Editing a minibinder against ribosomal protein bS6

The target was small ribosomal subunit protein bS6 from Chlamydia caviae.

Target sequence: MKEKKAQLYEGAYVFSVTLSEEARRKALEKVTSGITNYGGEILKIHDQGRKKLAYTIRGAREGYYYLIYFTVVPGVIAELWKEYHLNEDLLRFLTLKADAVKEVLEFASLPE

Starting binder: SYYDEEYILYLGNVTVIVRGNILKIESEGETVEIPLTKKTRERIKELMYYLFNEADGDIEDVVKIVKEFQKQ

Structure prediction before any mutation:
């Protein structure tokens, strides 16, 4: 039996700006409940607000940005990915292993 | 394939997966693998966030960005 300890991850998520505040909350709950349904734990959610995307594909674009620190057994990541692919409210997402939870963000943690 | 992906990025039509020192780009049945230099692997979070923010959902664009990043 392959058993792995839960590990810390950092997830960056961009939701569609066409979502109402209520729909956005529900979209976020779908992400977080997906993690907890697989036995993970949500440690910190940073609501980074509505931000312009760094690129322009079909005119100026914006999205609702969230950064989430969470733990899951690493094998769960692929399952979350399958669920996120079907989520039309998610424009983009990034999952990284993390070394520590950032409790306070001074800037958006995006590299240059 | 039993091991966890260390980094995963979804850009709509393109998925980028980093495991060890290999960056894999998948789109519609097409796959490209790029070996990462040691310098790039040390800056992998910077590359992944750059892709997250700057890349189009196009496999060629991602390949171009990764190769340019590795020249630095």
């Amino acid at each position: 039996m392959k058993e792995k300890k839960a590990q810390l991850y950092e997830g960056a998520y961009v939701f569609s700006v066409t979502l109402s505040e209520e729909a956005r909350r529900k979209a976020l709950e779908k992400v977080t409940s997906g993690i907890t349904n697989y036995g993970g734990e949500i440690l910190k959610i940073h609501d980074q607000g509505r931000k312009k995307l760094a690129y322009t594909i079909r005119g100026a674009r914006e999205g609702y940005y969230y950064l989430i620190y969470f733990t899951v057994v690493p094998g769960v990541i692929a399952e979350l990915w399958k669920e996120y692919h079907l989520n039309e409210d998610l424009l983009r997402f990034l999952t990284l292993k993390a070394d520590a939870v950032k409790e306070v963000l001074e800037f958006a943690s995006l590299p240059e | 394939s039993y091991y966890d992906e260390e980094y995963i990025l979804y850009l709509g039509n393109v998925t980028v997966i980093v495991r060890g020192n290999i960056l894999k780009i998948e789109s519609e049945g097409e796959t490209v693998e790029i070996p990462l230099t040691k310098k790039t692997r040390e800056r992998i979070k910077e590359l992944m966030y750059y892709l997250f923010n700057e890349a189009d959902g196009d496999i060629e664009d991602v390949v171009k960005i990764v190769k340019e990043f590795q020249k630095q």

All structures and binding outcomes here were computed rather than measured.

1. The first step changed binder Lys45 to Arg and Phe52 to Met. The lysine had touched target Leu96, and the phenylalanine a patch including target Ala12, Val14 and Phe93. Carrying these edits, the binder was unchanged in predicted binding, so the starting design remained the baseline. Arg45 gained a salt bridge to target Glu10, perhaps offsetting the loss of Val14 and Phe93 from position 52's reach.

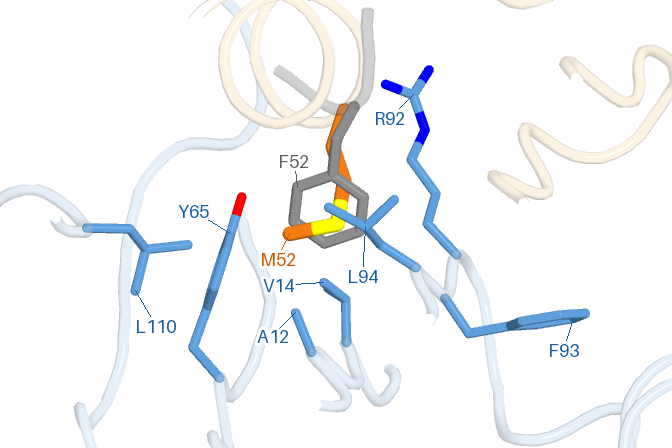
Phe52 (gray) to Met (orange), with target residues including Ala12, Val14 and Phe93 in blue. Each close-up shows one of several predicted models, with close polar atoms joined by dashes; only those that persist from model to model count as bonds in the text.

2. Glu6 to Lys was paired with Glu46 to Gln. Only Glu6 had a steady contact, a backbone hydrogen bond with target Lys97. After these edits, predicted affinity matched the baseline. Lys6 merely grazed target Ala78, suggesting that the bond was dispensable.

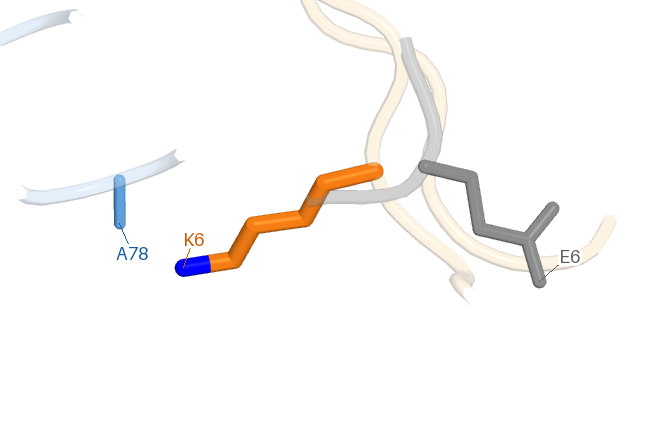
Glu6 to Lys near target Ala78, with the old binder superimposed on the new pose.

3. Asp4 to Trp altered a loop residue without steady contacts, and Leu9 to Phe a strand residue against target Leu94. The variant was predicted to bind about as well as the baseline. Trp4 found no partner and Phe9 still met Leu94, so the bulk apparently added little.

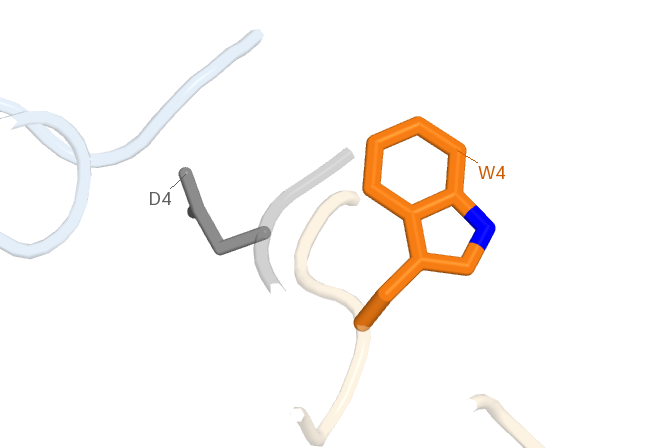
Asp4 to Trp, with the old binder superimposed on the new pose.

4. Glu6 to Ala came with Asn53 to Phe. Glu6 had bonded to target Lys97, while Asn53, on the first helix, had brushed target Ala54, Tyr65 and Arg92. Carrying both, the binder improved in predicted binding and became the baseline. Ala6 kept its bond and reached target Ile77, while Phe53 settled against target Leu53, Tyr65 and Leu110. Either new hydrophobic contact may have helped.

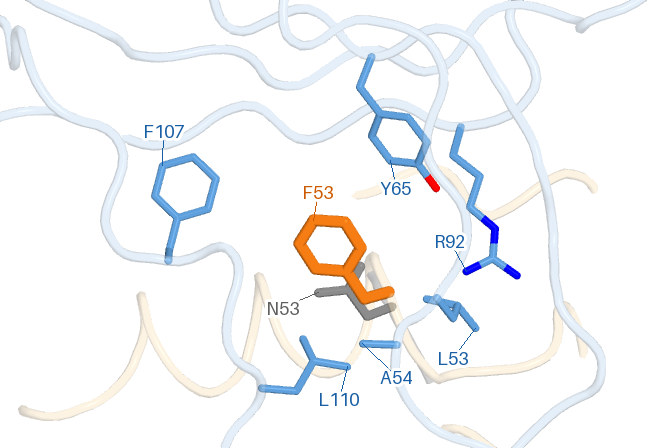
Asn53 to Phe among target Leu53, Tyr65 and Leu110.

5. Tyr49 to Leu accompanied Asp61 to Glu. Tyr49 had hydrogen-bonded to target Glu10 and covered Leu94 and Leu96; Asp61 had paired with target Arg58. After these helix edits, predicted affinity fell below the baseline. Glu61 kept the salt bridge and Leu49 still met both leucines, making the lost Glu10 contact the likely cost.

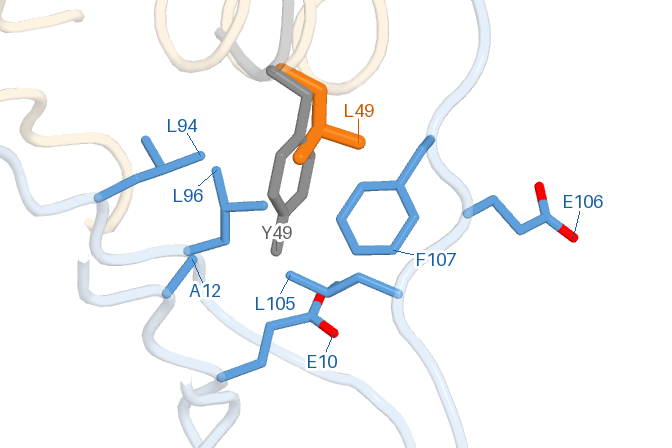
Tyr49 to Leu beside target Glu10, Leu94 and Leu96.

6. Tyr10 to Asn replaced a ring lying against target His85 and Phe93, and Asp56 to Glu lengthened a salt-bridge partner of target Arg58. The variant bound about equally in the prediction, leaving the baseline in place. Glu56 lost the bridge, but Asn10 kept the backbone bond to Phe93 and hydrogen-bonded to His85, possibly compensating for the ring.

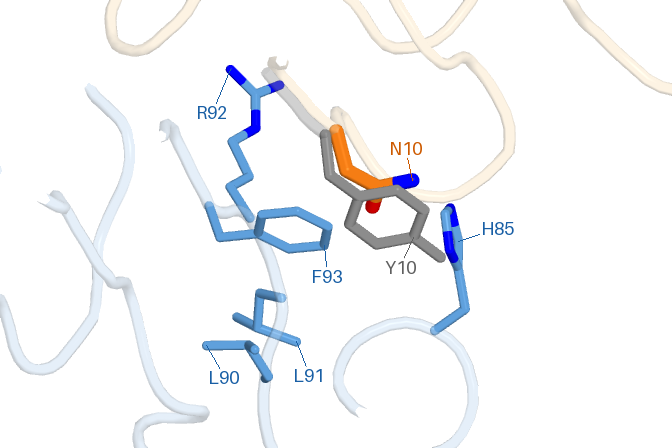
Tyr10 to Asn beside target His85 and Phe93.

7. Lys45 to Arg and Tyr49 to Ala changed two helix residues that both engaged target Glu10 and Leu96. Carrying them, the binder was impaired in predicted binding relative to the baseline. Arg45 kept the salt bridge but left Leu96, and Ala49 scarcely reached target Leu94. As in step 5, losing the tyrosine probably mattered.

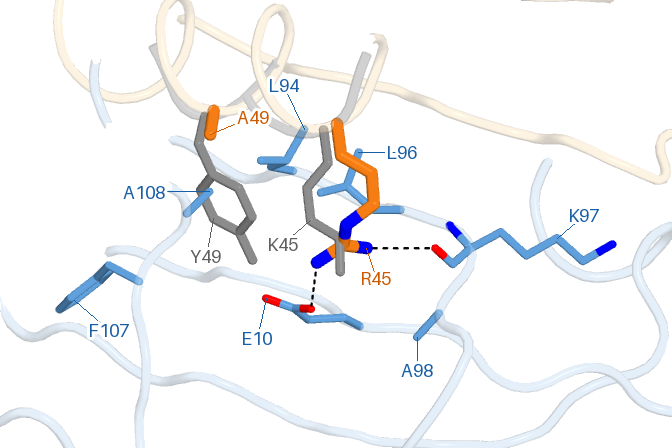
Tyr49 to Ala and Lys45 to Arg near target Glu10, Leu94 and Leu96.

8. Glu54 to Pro was combined with Ala55 to Leu. Glu54 had only skimmed the target, while the Ala55 backbone had bonded to target Arg92. After these edits, the binder showed a predicted loss in affinity. That bond survived, but binder Ala6 lost its bond to target Lys97, and Asp56 its salt bridge. Proline, lacking an amide hydrogen, may have distorted the helix end.

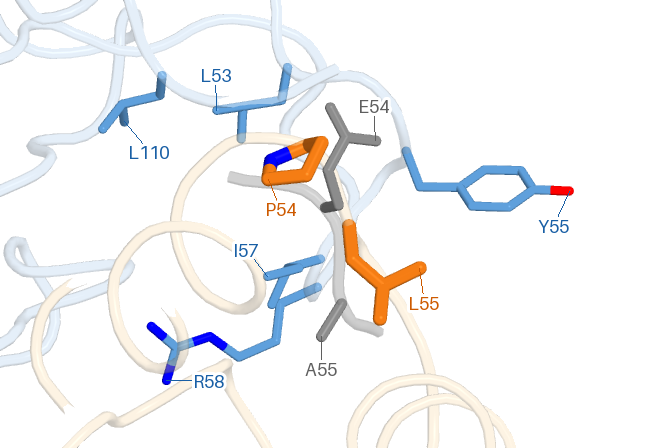
Glu54 to Pro and Ala55 to Leu near target Leu53, Tyr55 and Arg58.

9. Tyr10 to Arg and Asp56 to Asn revisited the ring against target His85 and Phe93 and the bridge to target Arg58. The variant was predicted to bind worse than the baseline. Arg10 kept both neighbors, while Asn56 traded the bridge for contact with target Tyr55. Step 6 had tolerated losing that bridge, so the contacts left this result unexplained.

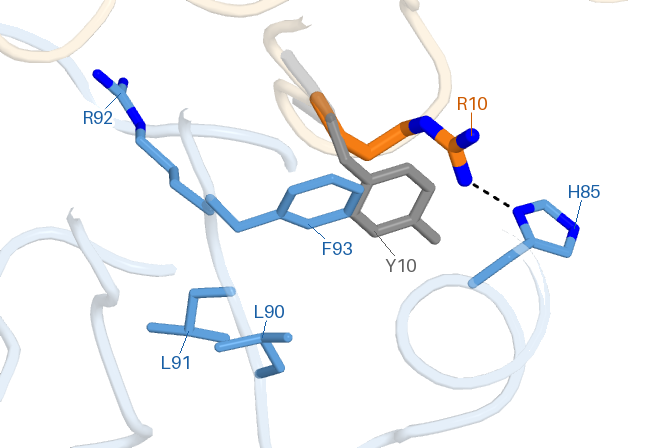
Tyr10 to Arg beside target His85, Arg92 and Phe93.

10. Thr15 to Ile altered a strand residue touching target Trp81, and Met48 to Lys a helix residue over target Leu94 and Leu96. Carrying both, the binder was greatly impaired in predicted binding. Ile15 made no lasting contact, while Lys48 stayed against the leucines, where burying a charge was probably costly.

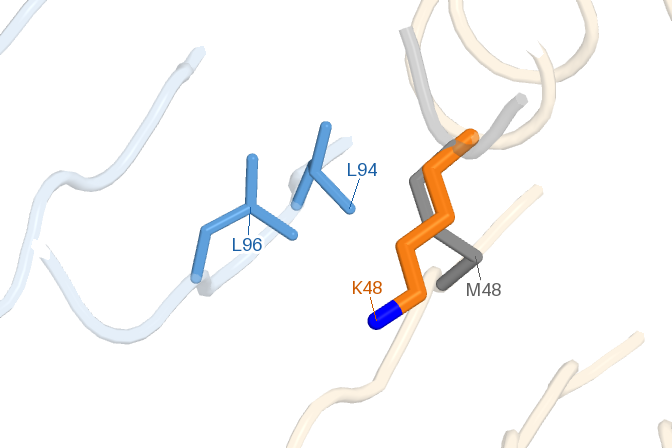
Met48 to Lys against target Leu94 and Leu96.

11. Lys45 to Met came with Ala55 to Gly. Lys45 had paired with target Glu10 and touched Leu96; Ala55 had bonded to target Arg92. After these edits, predicted affinity dropped far below the baseline. Met45 retained only Leu96, while Gly55 added a backbone bond to target Arg61. The missing salt bridge, a looser loop, or both could have been responsible.

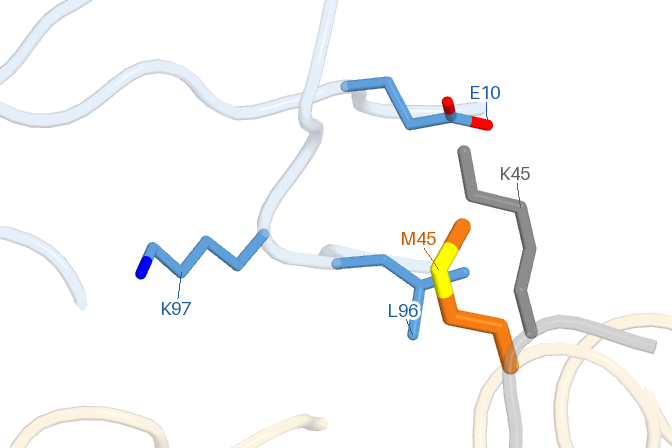
Lys45 to Met near target Glu10, Leu96 and Lys97.

12. Tyr49 to Met replaced a hydrogen-bond partner of target Glu10, and Leu51 to Tyr a residue just reaching target Arg92. The variant was predicted to bind far worse. Met49 lost Glu10, Tyr51 had no steady partner, and the binder shifted, with Phe53 replacing Phe52 against target Ala12 and Val14. Tyr49 may have helped position the helix.

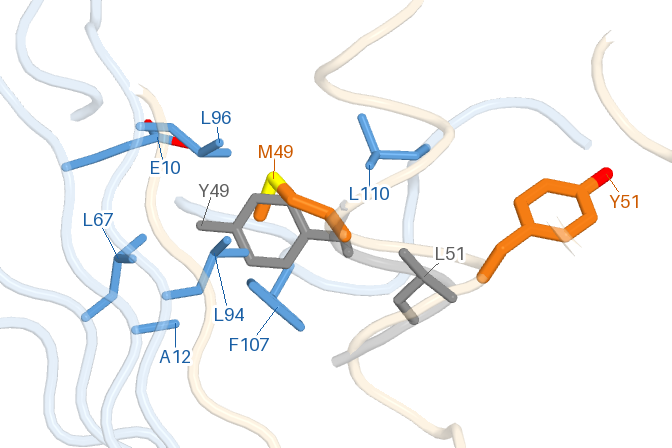
Tyr49 to Met and Leu51 to Tyr, with target Glu10, Ala12 and Leu94.

13. Glu5 to Asp accompanied Ile8 to Leu. Glu5 had grazed target Lys97; Ile8 had touched target Ile77 and Trp81 and paired backbones with Thr95. Carrying these edits, the binder improved in predicted binding and became the baseline. Asp5 had no steady contact, Leu8 kept Trp81 and Thr95, and binder Tyr10 now also reached Trp81. The strand may have seated better, though other contacts were lost.

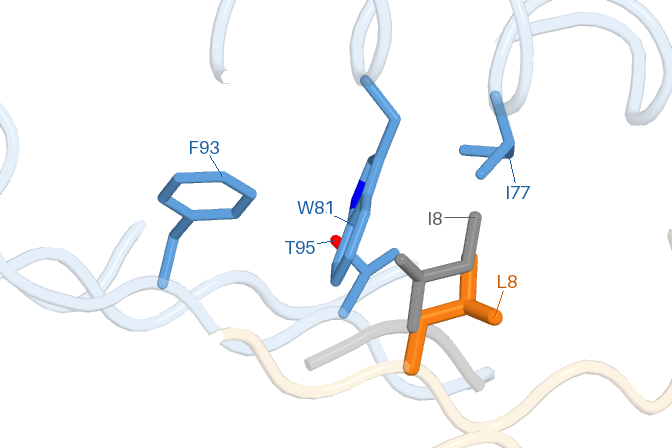
Ile8 to Leu among target Ile77, Trp81 and Thr95.

14. Phe52 to Leu was tried with Asp56 to Glu. Phe52 had spread across the target sheet, including Ala12, Tyr65 and Arg92, while Asp56 had rested on target Tyr55. After these edits, predicted affinity was level with the baseline, which was retained. Glu56 made only glancing contacts, and Leu52 covered less but kept its backbone bond to Arg92, suggesting that the ring was optional.

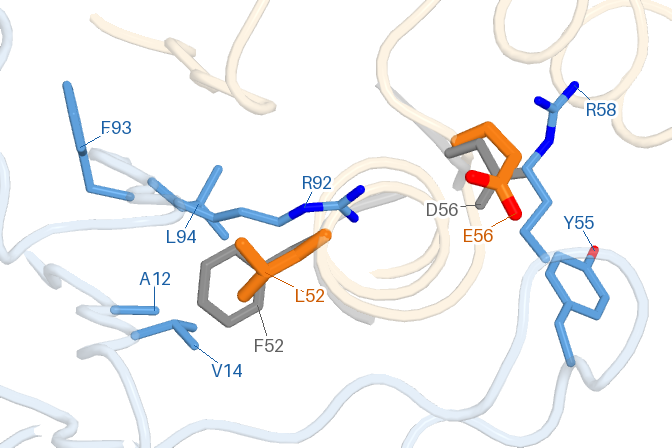
Phe52 to Leu and Asp56 to Glu near target Val14, Tyr55 and Arg92.

15. Tyr7 to Asp, at a strand position touching target Leu96, was combined with Phe52 to Leu, over the target sheet. The variant was predicted to bind better and became the baseline. Asp7 kept Leu96 and hydrogen-bonded to the target Lys97 backbone. Leu52 held only target Arg92, while binder Phe53 gained a backbone bond with target Ala54. Given step 14, Asp7 plausibly contributed, but neither edit was tested alone.

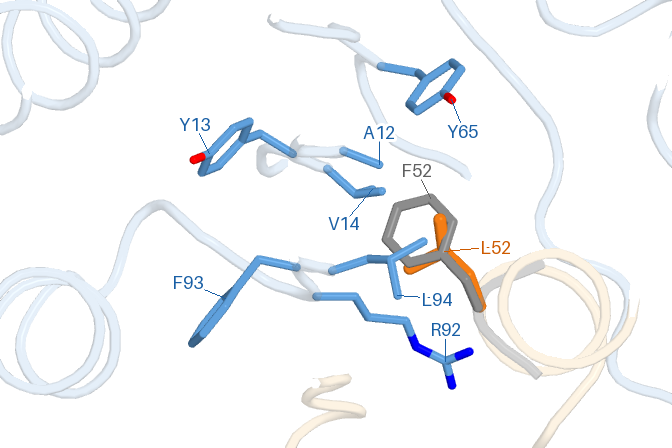
Phe52 to Leu among target Ala12, Tyr65 and Arg92.

16. Tyr10 to Asn replaced the ring against target Trp81, His85 and Phe93, and Glu46 to Ile a neighbor of target Pro111. Carrying both, the binder was unchanged in predicted binding, and the baseline stood. The His85 and Pro111 contacts disappeared, but Asn10 kept Trp81 and the backbone pairing with Phe93, which apparently sufficed.

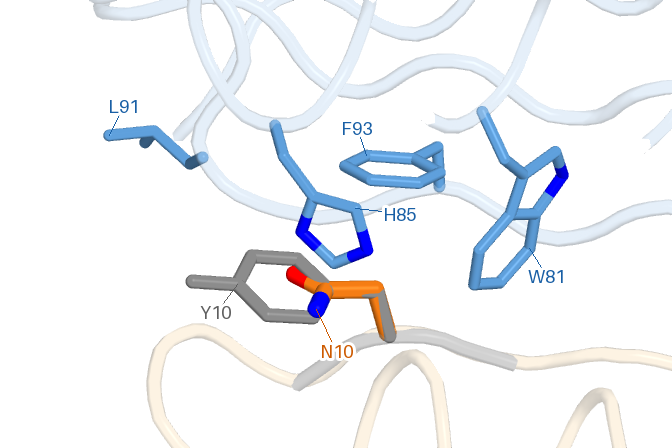
Tyr10 to Asn near target Trp81, His85 and Phe93.

17. Asp7 to Tyr came with Thr15 to Ile. Asp7 had bonded to target Lys97, whereas Thr15 had only brushed target Trp81 and His85. After these edits, predicted affinity fell below the baseline. Ile15 remained peripheral, while Tyr7 kept target Leu96 but lost the hydrogen bond, supporting a role for the aspartate without proving it.

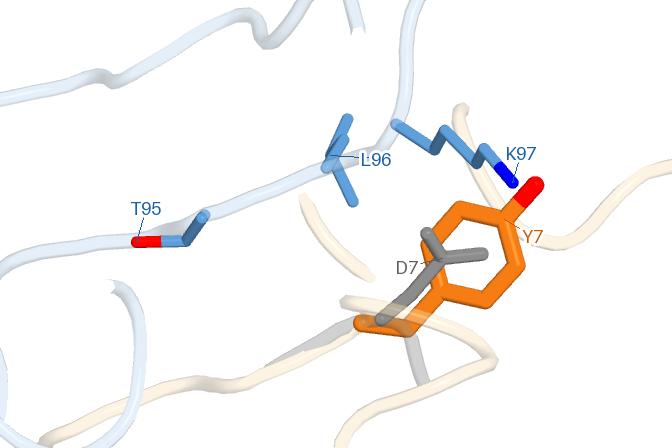
Asp7 to Tyr beside target Thr95, Leu96 and Lys97.

18. Tyr10 to Asn, facing target Trp81, His85 and Phe93, was paired with Lys39 to Pro, at a helix position without steady contacts. The variant was predicted to bind about equally and was not kept. Pro39 also lacked a partner, and Asn10 again preserved the backbone pairing, which seemed to matter more than the ring.

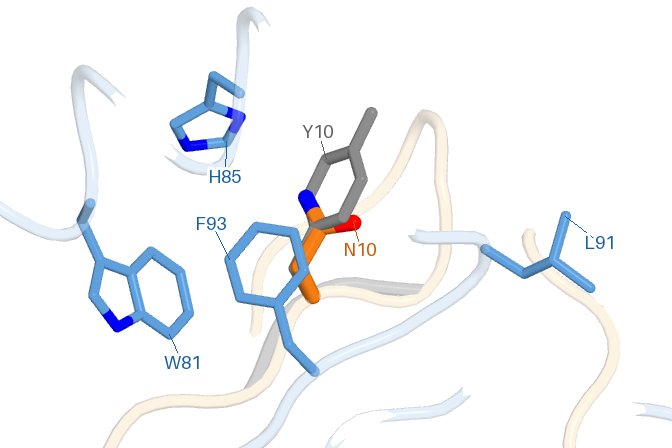
Tyr10 to Asn with target Trp81, His85, Leu91 and Phe93.

19. Leu9 to Tyr accompanied Asp56 to Tyr. Leu9 had touched target Leu94; Asp56 had met target Tyr55 and paired with Arg58. Carrying both, the binder was greatly impaired in predicted binding. The tyrosines retained Leu94 and Tyr55, but the salt bridge vanished and binder Tyr10 left target Trp81. Since Phe9 and a missing bridge had each been tolerated earlier, the hydroxyl at 9 or bulk at 56 may have fitted poorly.

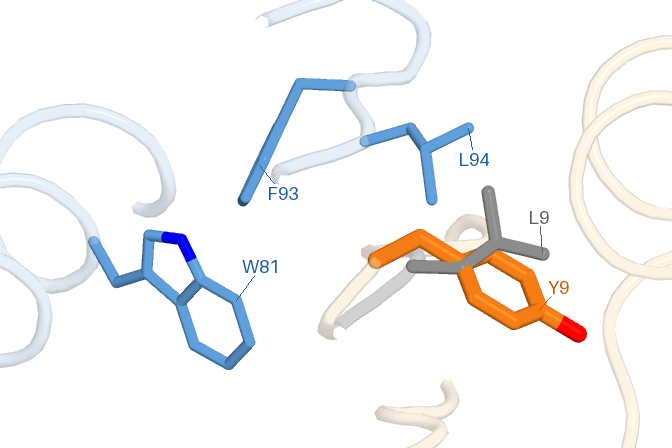
Leu9 to Tyr near target Trp81, Phe93 and Leu94.

The best design came from step 15 and was predicted to bind far better than the start, with a confidently modelled interface. It carried Glu5 to Asp, Glu6 to Ala, Tyr7 to Asp, Ile8 to Leu, Phe52 to Leu and Asn53 to Phe.

Final binder: SYYDDADLLYLGNVTVIVRGNILKIESEGETVEIPLTKKTRERIKELMYYLLFEADGDIEDVVKIVKEFQKQ

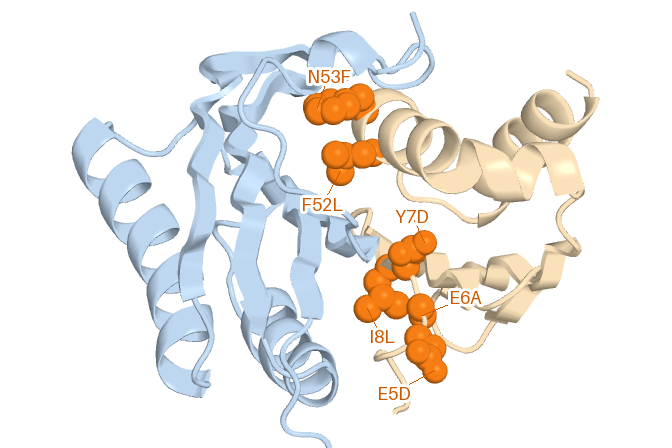
The final complex, with the target pale blue, the binder pale orange and side chains differing from the start as orange spheres.

The predictions favored a binder strand pairing with target Phe93 and Thr95, with Asp7 bonding to target Lys97, Leu8 against target Trp81 and a nonpolar residue at 9. On the helix, they favored Met48 and Tyr49 over target Leu94 and Leu96, a positive residue at 45 joining Tyr49 at target Glu10, and Phe53 against target Leu53, Tyr65 and Leu110. Binder positions 10 and 52 accepted smaller side chains. Although paired edits left individual causes uncertain, the predictions argued against replacing Tyr49, charging position 48, neutralizing 45, placing proline at 54 or glycine at 55, and introducing tyrosines at 9 and 56.